# Shaping a minibinder against a universal stress protein

The target is a universal stress protein from Streptomycetaceae: MIVAVGHADLTVPTLELLENELKERLGRLPDGVGGLVRAGAGVPVAFGRAVRAAGRKLVVLLPTQRCVPAILPEPDRSAAAELLMLAELVRLLGFDPADRDARIGADERLVAAGRRVLAVWDGSPTDGTDATAHLVAYARARGIPVEVIWPKGAARESRPALAT

The starting design is a 76-residue minibinder: SMALDIVYRVVAIMDDGSKIPTTYPVDPNTDDTDEENKQKMKDFLKDQIGEFEEEKKGKLVDVEVDISLEEVEDDL

Backbone model:
């Protein structure tokens, strides 16, 4: 399985660029390699579309707090609806989808299970707002291959130095 | 690796005649009956797919849920 992680605040034009870039990278993988991603807005949706466009199986991770999948907070709730229409298989993990640290822990579990990572990452360091650099470091520390993707023209939503 | 597991086989039926099959895990520790768990799964999917339907202009007609034994990849 190949896992996608990346920034949650990518611009819409960037997500469109990424879908094509991800499809090309997925086309190079051996037959039978599927995509694995935690349900969420941004990179997960672009990846899910690319996996299906490449004719590959998509596996989507959803949180559960009881016997059934939990409802995600926005903006991830709408993204989960689309990802469920793309998925061939759903996996469940017990975590609170409203808790940022719990989501990071879920992504760590995916990285460990996937054995290969596509990271949509501008190279910025980990901070309280973004965990992409942490997940890259987590994978590399475990000998899990990471391919970093940041195509020309890619951008995050403008966040002046005073963004909260 | 592959393992045999008991799963929900779910089919979303759309108004254009398309059928979207998805496999979901069965919770082995549930206190609910099979019919109660199937209904919870139908309710979840109608809520999630109905929201997508409004935004993407597709319409969900029905959701079929069945329990089957299938080969799946090992859990995380």
């Amino acid at each position: 399985m190949i896992v996608a992680v990346g920034h949650a605040d990518l611009t819409v034009p960037t997500l469109e660029l990424l879908e094509n870039e991800l499809k090309e990278r997925l086309g190079r993988l051996p037959d039978g390699v599927g995509g694995l991603v935690r349900a969420g807005a941004g990179v997960p949706v672009a990846f899910g579309r690319a996996v299906r466009a490449a004719g590959r199986k998509l596996v989507v991770l959803l949180p559960t707090q009881r016997c059934v999948p939990a409802i995600l907070p926005e903006p991830d709730r709408s993204a989960a609806a689309e990802l469920l229409m793309l998925a061939e298989l759903v996996r469940l993990l017990g975590f609170d989808p409203a808790d940022r640290d719990a989501r990071i822990g879920a992504d760590e579990r995916l990285v460990a299970a996937g054995r290969r990572v596509l990271a949509v990452w501008d190279g910025s360091p980990t901070d309280g707002t973004d965990a992409t650099a942490h997940l890259v470091a987590y994978a590399r520390a475990r000998g899990i291959p990471v391919e970093v993707i940041w195509p020309k023209g890619a951008a995050r939503e403008s966040r002046p130095a005073l963004a909260t | 690796s592959m393992a045999l597991d008991i799963v929900y086989r779910v089919v979303a039926i759309m108004d254009d005649g398309s059928k979207i099959p998805t496999t979901y895990p069965v919770d082995p520790n549930t206190d609910d009956t099979d019919e109660e768990n199937k209904q919870k799964m139908k309710d979840f999917l109608k809520d999630q797919i109905g929201e997508f339907e409004e935004e993407k202009k597709g319409k969900l007609v029905d959701v079929e849920v069945d329990i089957s034994l299938e080969e799946v990849e090992d859990d995380l």

The site has three neighboring parts. Binder strand 2 pairs with the target's backbone at E88 and V90, beside L89, R91 and L92. Binder helix 1 and nearby residues cover a target helix bearing R77, A81, L84 and M85. A target loop, from R66 to I71, also meets the binder's helix.

All structures and effects on binding described here are computed, not measured. Each candidate makes one or two replacements in the incumbent, the best design so far, and is compared with it.

## Around the target helix

Does I20L with E55K leave binding unchanged? No, predicted binding goes down. In the incumbent, I20 on strand 2 rests against target M85, while loop residue E55 has no steady partner. The candidate cannot be placed reliably on the target, so contacts cannot tell us whether the altered branching or the reversed charge is responsible.

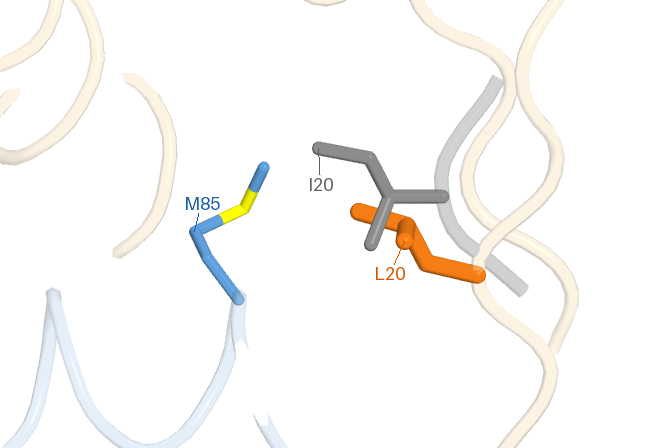
I20L beside target M85, with the old side chain gray, the new one orange and target residues blue. Only one of the repeated predictions is pictured each time, with dashes for its possible hydrogen bonds; only those that persist from model to model count as bonds in the text.

Does K56Y help, hurt or make no difference? It hurts predicted binding greatly. Binder K56 lies in a loop with no lasting target contact, and the tyrosine version has no dependable bound arrangement. Trading a flexible, charged chain for a bulky ring may disturb the loop, but the contacts offer no explanation.

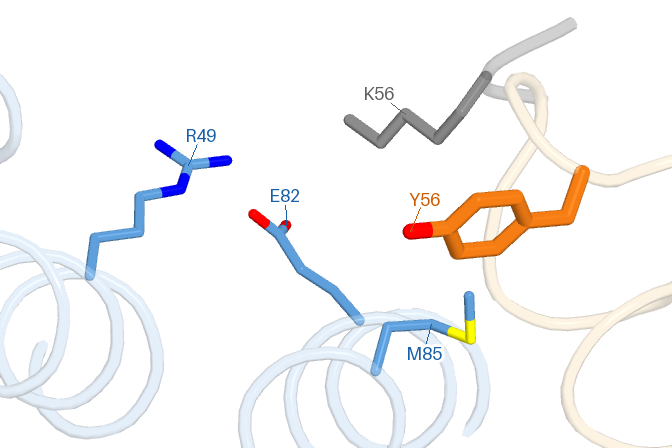
K56Y laid onto the earlier design's pose, with target R49, E82 and M85.

Does Q48I with E51K improve binding, or is it a liability? It is a predicted liability. On the incumbent's helix 1, Q48 lies against target L84 and E51 forms a salt bridge with target R77. Lysine could repel that arginine, although the candidate's placement is uncertain and neither replacement is tested alone.

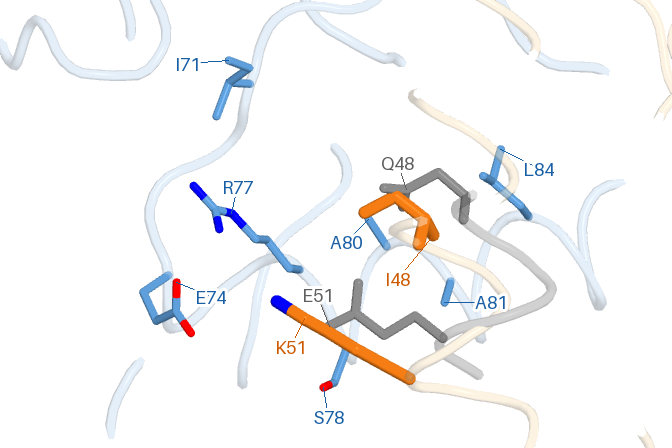
Q48I and E51K near target residues including R77, A81 and L84.

After I20A and E51H, does binding go down? Yes, it is predicted to fall, and the starting design remains the incumbent. Alanine has less reach toward target M85, and histidine lacks the negative charge that pairs with target R77. Either loss could matter, but there is again no trustworthy model of the complex.

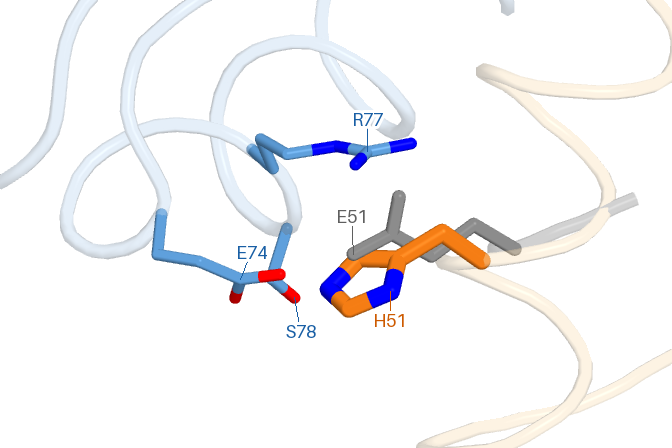
E51H near target E74, R77 and S78.

Can F44Y with D47Q be regarded as beneficial? Yes, the predicted gain is large, and this candidate becomes the incumbent. Both positions lie on binder helix 1. Y44 keeps the old ring's packing against target P69, I71 and L84, though not L62. Q47 gives up a salt bridge with target R77 and settles against target I71, while binder T22 gains contact with target L89. A neutral amide plausibly suits the nonpolar I71 better than a carboxylate does, but this comparison cannot divide the credit.

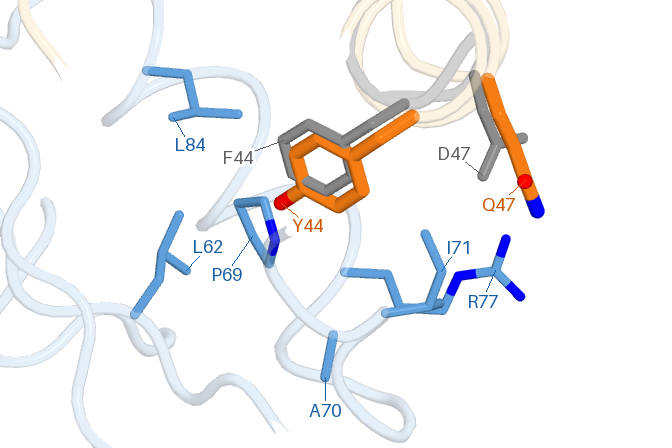
F44Y and D47Q among target L62, P69, I71, R77 and L84.

## The paired strands and their neighbors

Is T23F helpful, harmful or neutral? It is harmful to predicted binding. This strand 2 position keeps its backbone hydrogen bonds with target E88 and V90, but phenylalanine loses threonine's contact with target L89. The compact, beta-branched threonine favors strand geometry and appears to fit here better than a large ring.

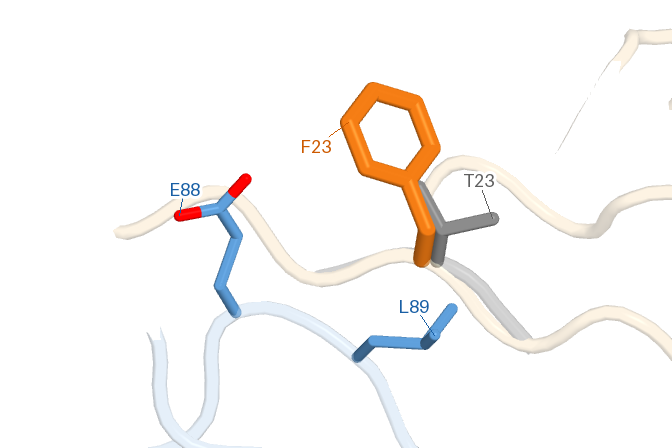
T23F opposite target E88 and L89.

Does Q47D leave binding unchanged? No, computed binding goes down, so Q47 stays. The restored aspartate makes a backbone-mediated hydrogen bond with target R77, but packing against target I71 disappears, as does binder T22's contact with target L89. Because binder Y44 is retained, this reversal shows that glutamine contributes in that setting. It does not establish tyrosine's share.

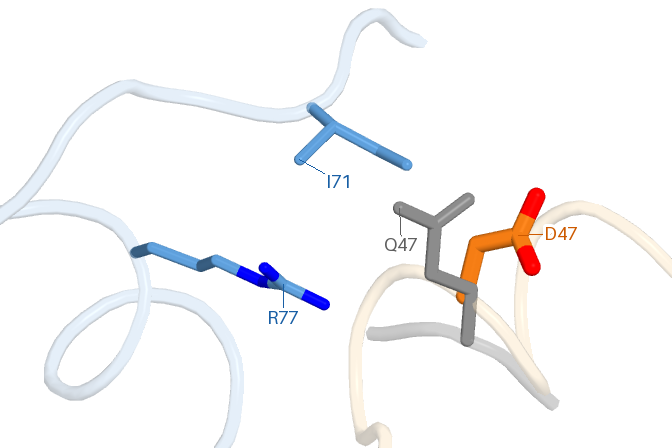
Q47D beside target I71 and R77.

Does P25L help, hurt or make no difference? It helps predicted binding and joins the incumbent. Proline on binder strand 2 touches target L89 but has no backbone NH to donate. Leucine lies against target L89 and R91 and forms backbone hydrogen bonds with V90 and L92, so longer strand pairing is a likely reason for the gain.

Elsewhere, binder D5 gains a salt bridge with target R91, binder Y8 bonds to the backbone of target C67, and binder V26 meets target L92. Binder T22 and E73 lose their links to target L89 and R91, respectively.

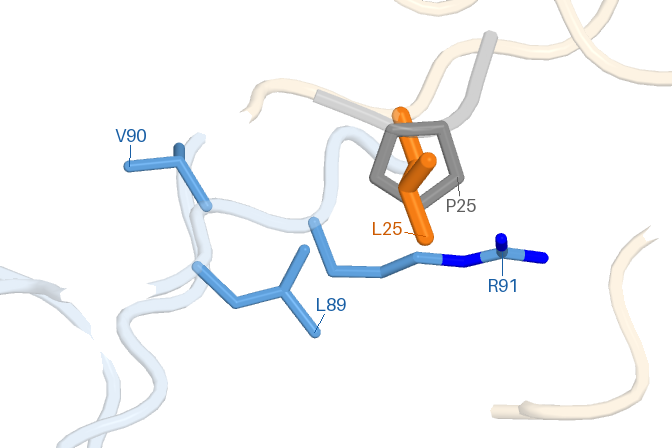
P25L opposite target L89, V90 and R91.

Is L25F with T30V an improvement or a liability? It is a liability in the prediction. Binder F25 preserves leucine's packing partners and strand bonds, while V30 loses the contact that threonine makes from its loop to target C67. Binder Q48 gains contact with target R77. The cost could come from the loop or from a poorer fit of the ring.

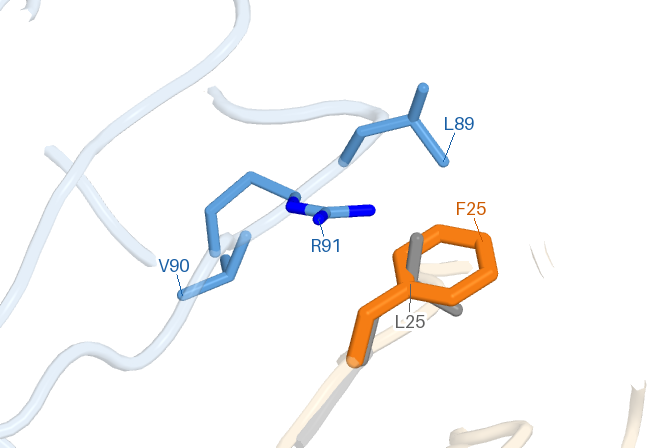
L25F opposite target L89, V90 and R91.

With Y8R and I49N, does binding fall? Yes, predicted binding falls sharply. On binder strand 1, arginine loses tyrosine's hydrogen bond to the target C67 backbone. On helix 1, polar asparagine loses isoleucine's packing against target L84 and M85. Binder D5, M14 and T22 also shed contacts, which suggests a broad disturbance that cannot be assigned to either replacement.

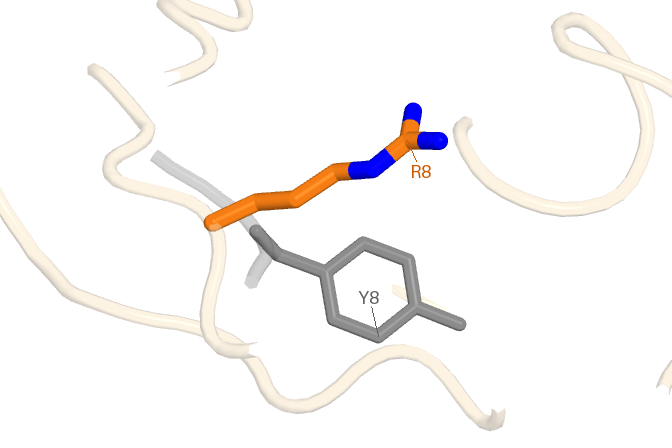
Y8R with the old binder laid onto the new pose, and no target residue close enough to draw.

Can L25G with V26L be considered beneficial? No, it is predicted to be strongly detrimental. Without a side chain, binder G25 leaves target L89 and R91 uncovered, and it keeps the backbone bond to V90 but not L92. Its flexibility may also loosen the strand. Binder L26 retains valine's target partners, C67 and L92, while binder Y8 and M41 lose links to the target loop.

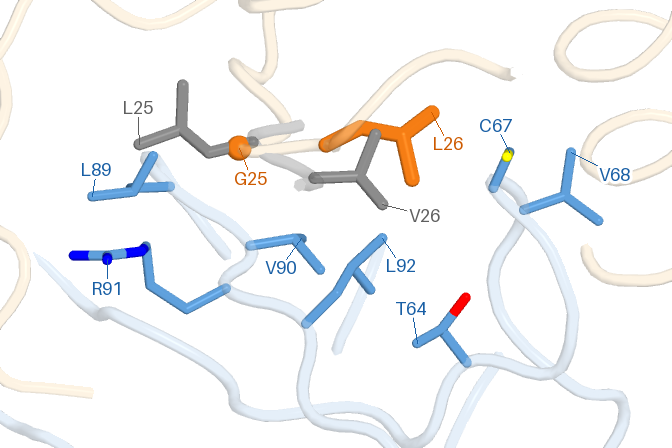
L25G and V26L with target C67 and L89 through L92.

## The target loop and the edges of the site

Does Y44H with F52W leave binding unchanged? Yes, predicted binding is about the same, and the incumbent stays. Binder H44 keeps target P69 and I71, exchanges L84 for V68, and hydrogen-bonds to the P69 backbone. In a binder loop, W52 adds target S78 to A81, E82 and M85. Other rings thus seem acceptable at these positions, at least together.

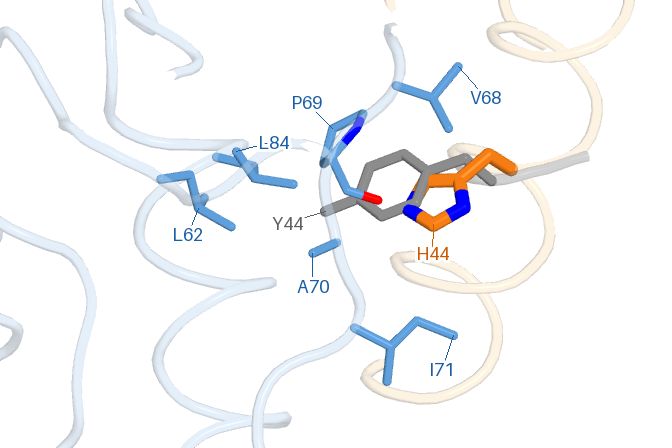
Y44H among target V68, P69, I71 and L84.

Is Y8V with L25W helpful, harmful or neutral? It is very harmful to predicted binding. Binder W25 keeps leucine's contacts, but V8 cannot supply tyrosine's hydrogen bond to target C67. Binder T22 and Q48 also lose bonds to the target backbone. Both candidates that replace Y8 fare badly, suggesting that it matters, although each carries another replacement and tryptophan's bulk may contribute here.

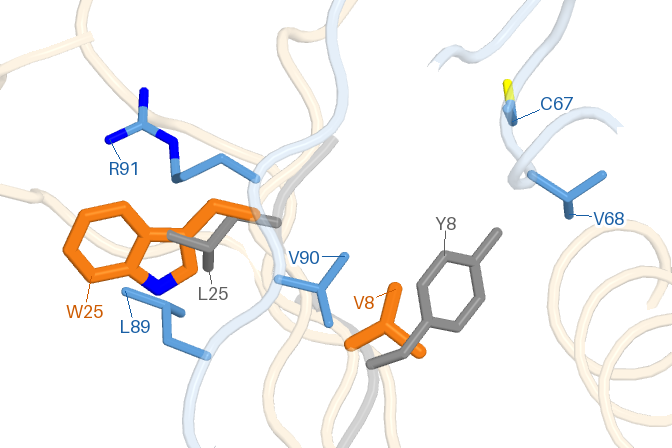
L25W and Y8V with target C67, V68, L89 and R91.

Does Q47Y with F52R improve binding, or is it a liability? Neither: the prediction is about level, and the pair is not kept. Binder Y47 maintains contact with target I71 and adds packing and a backbone-mediated bond with R77. Binder R52 only grazes target M85, giving up phenylalanine's broader cover of the helix. A gain may be offsetting a loss.

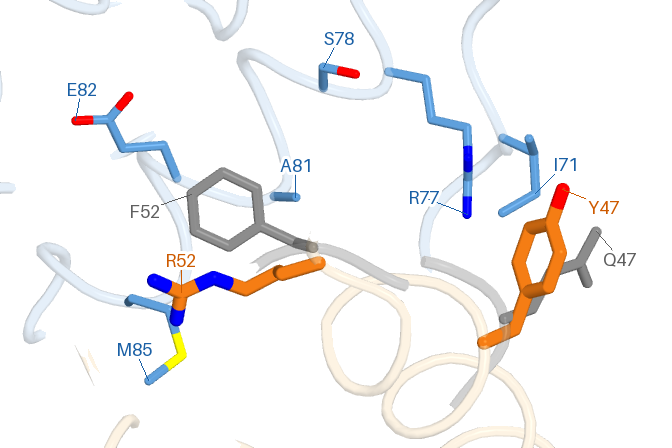
F52R and Q47Y with target I71, R77, A81, E82 and M85.

After D32S and K40E, does binding go down? No, it is expected to stay roughly level, and the incumbent stands. On binder helix 1, E40 turns lysine's marginal contacts into a salt bridge with target R66 and packing against V68. Binder loop position 32 has no steady contact either way, and binder F52 loses target M85. The better charge match brings no net gain in this pair.

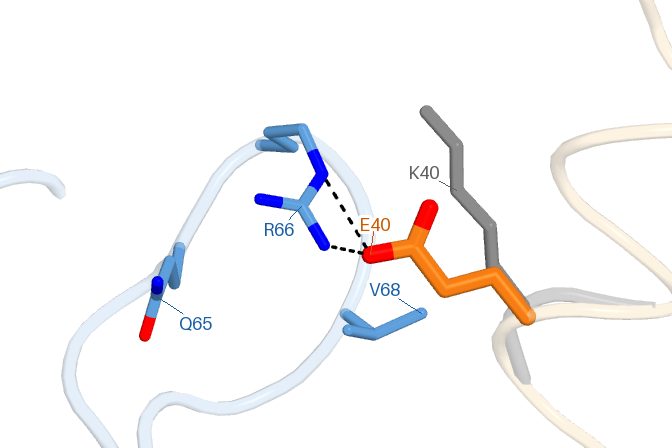
K40E near target Q65, R66 and V68.

Can D5L with A12L be regarded as beneficial? Yes, predicted binding improves, and both strand 1 replacements enter the incumbent. Binder L5 trades a salt bridge for packing against target R91, whose long side chain offers nonpolar surface. Binder L12, like alanine, only brushes target M85, while binder D32 gains a salt bridge with target R66. Leucine may also stabilize the strand, but neither replacement is isolated.

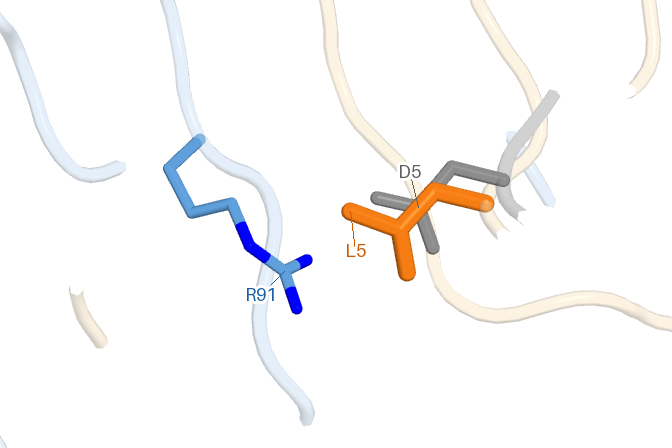
D5L beside target R91.

Does M41L with E54H make this a better binder? No, it is predicted to be much the same and is not carried forward. On binder helix 1, leucine covers target V68 and P69 as methionine does, so either nonpolar chain seems to serve. Binder loop position 54 moves from faint contact with target S78 to packing against M85, without an overall benefit.

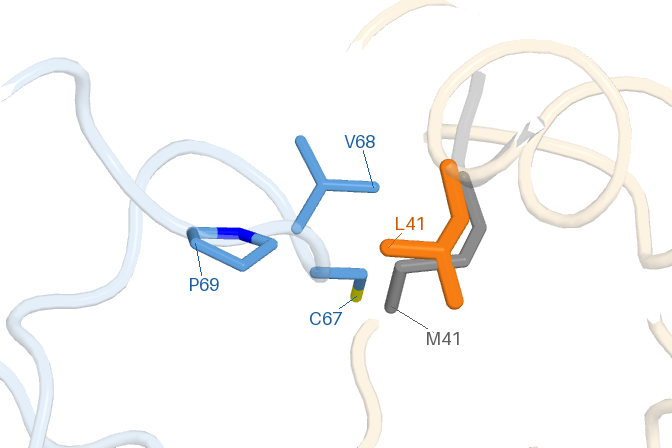
M41L beside target C67, V68 and P69.

Does I20V with N29L leave binding unchanged? Yes, computed binding is essentially unchanged, and the incumbent stays. The smaller binder V20 still reaches target M85. Binder positions 29 and 8 stop packing against target C67, but binder T30 moves in and may compensate. The salt bridge from binder D32 to target R66 also disappears, suggesting that it is dispensable.

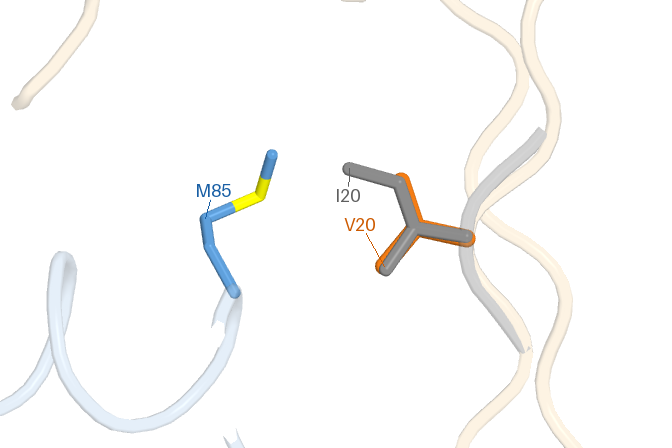
I20V beside target M85.

## What this target wants from a binder

The best design overall carries D5L, A12L, P25L, F44Y and D47Q. Its predicted binding is far better than the start's, and its interface is modelled with confidence.

Its sequence is: SMALLIVYRVVLIMDDGSKIPTTYLVDPNTDDTDEENKQKMKDYLKQQIGEFEEEKKGKLVDVEVDISLEEVEDDL

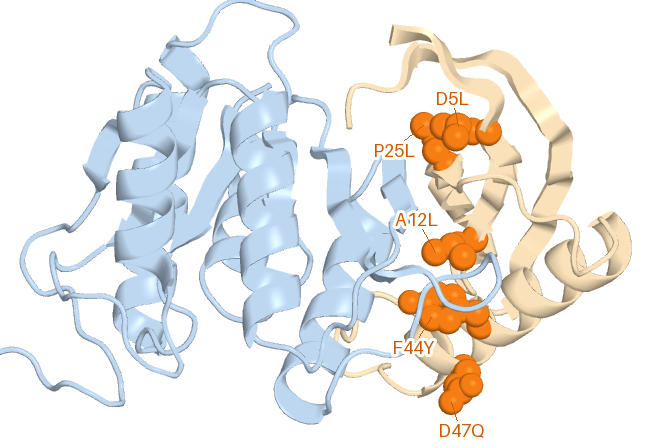
The final complex, with the target pale blue, the binder pale orange and side chains that differ from the start as orange spheres.

The predictions favor a binder strand that pairs with the target from E88 through L92. Threonine at binder position 23 and leucine at 25 have the clearest support there, each combining backbone bonds with packing against target L89. Phenylalanine at 23 and proline at 25 are disfavored. Glycine and large rings at 25 also rank lower, though only tested alongside other replacements.

On binder helix 1, the predictions favor glutamine over aspartate at 47, next to target I71. The best design also has a ring at 44 and a nonpolar chain at 41 against the target loop. Paired replacements give more tentative support for keeping binder Y8 bonded to target C67, nonpolar I49 against target M85, and leucines at binder positions 5 and 12. Isoleucine or valine appears to serve at 20.

The predictions argue against tyrosine at binder position 56 and, less directly, against removing the negative charge at 51. Added salt bridges do not reliably help, so the favored priorities are continuous strand pairing and well-fitted packing on the target's nonpolar surfaces.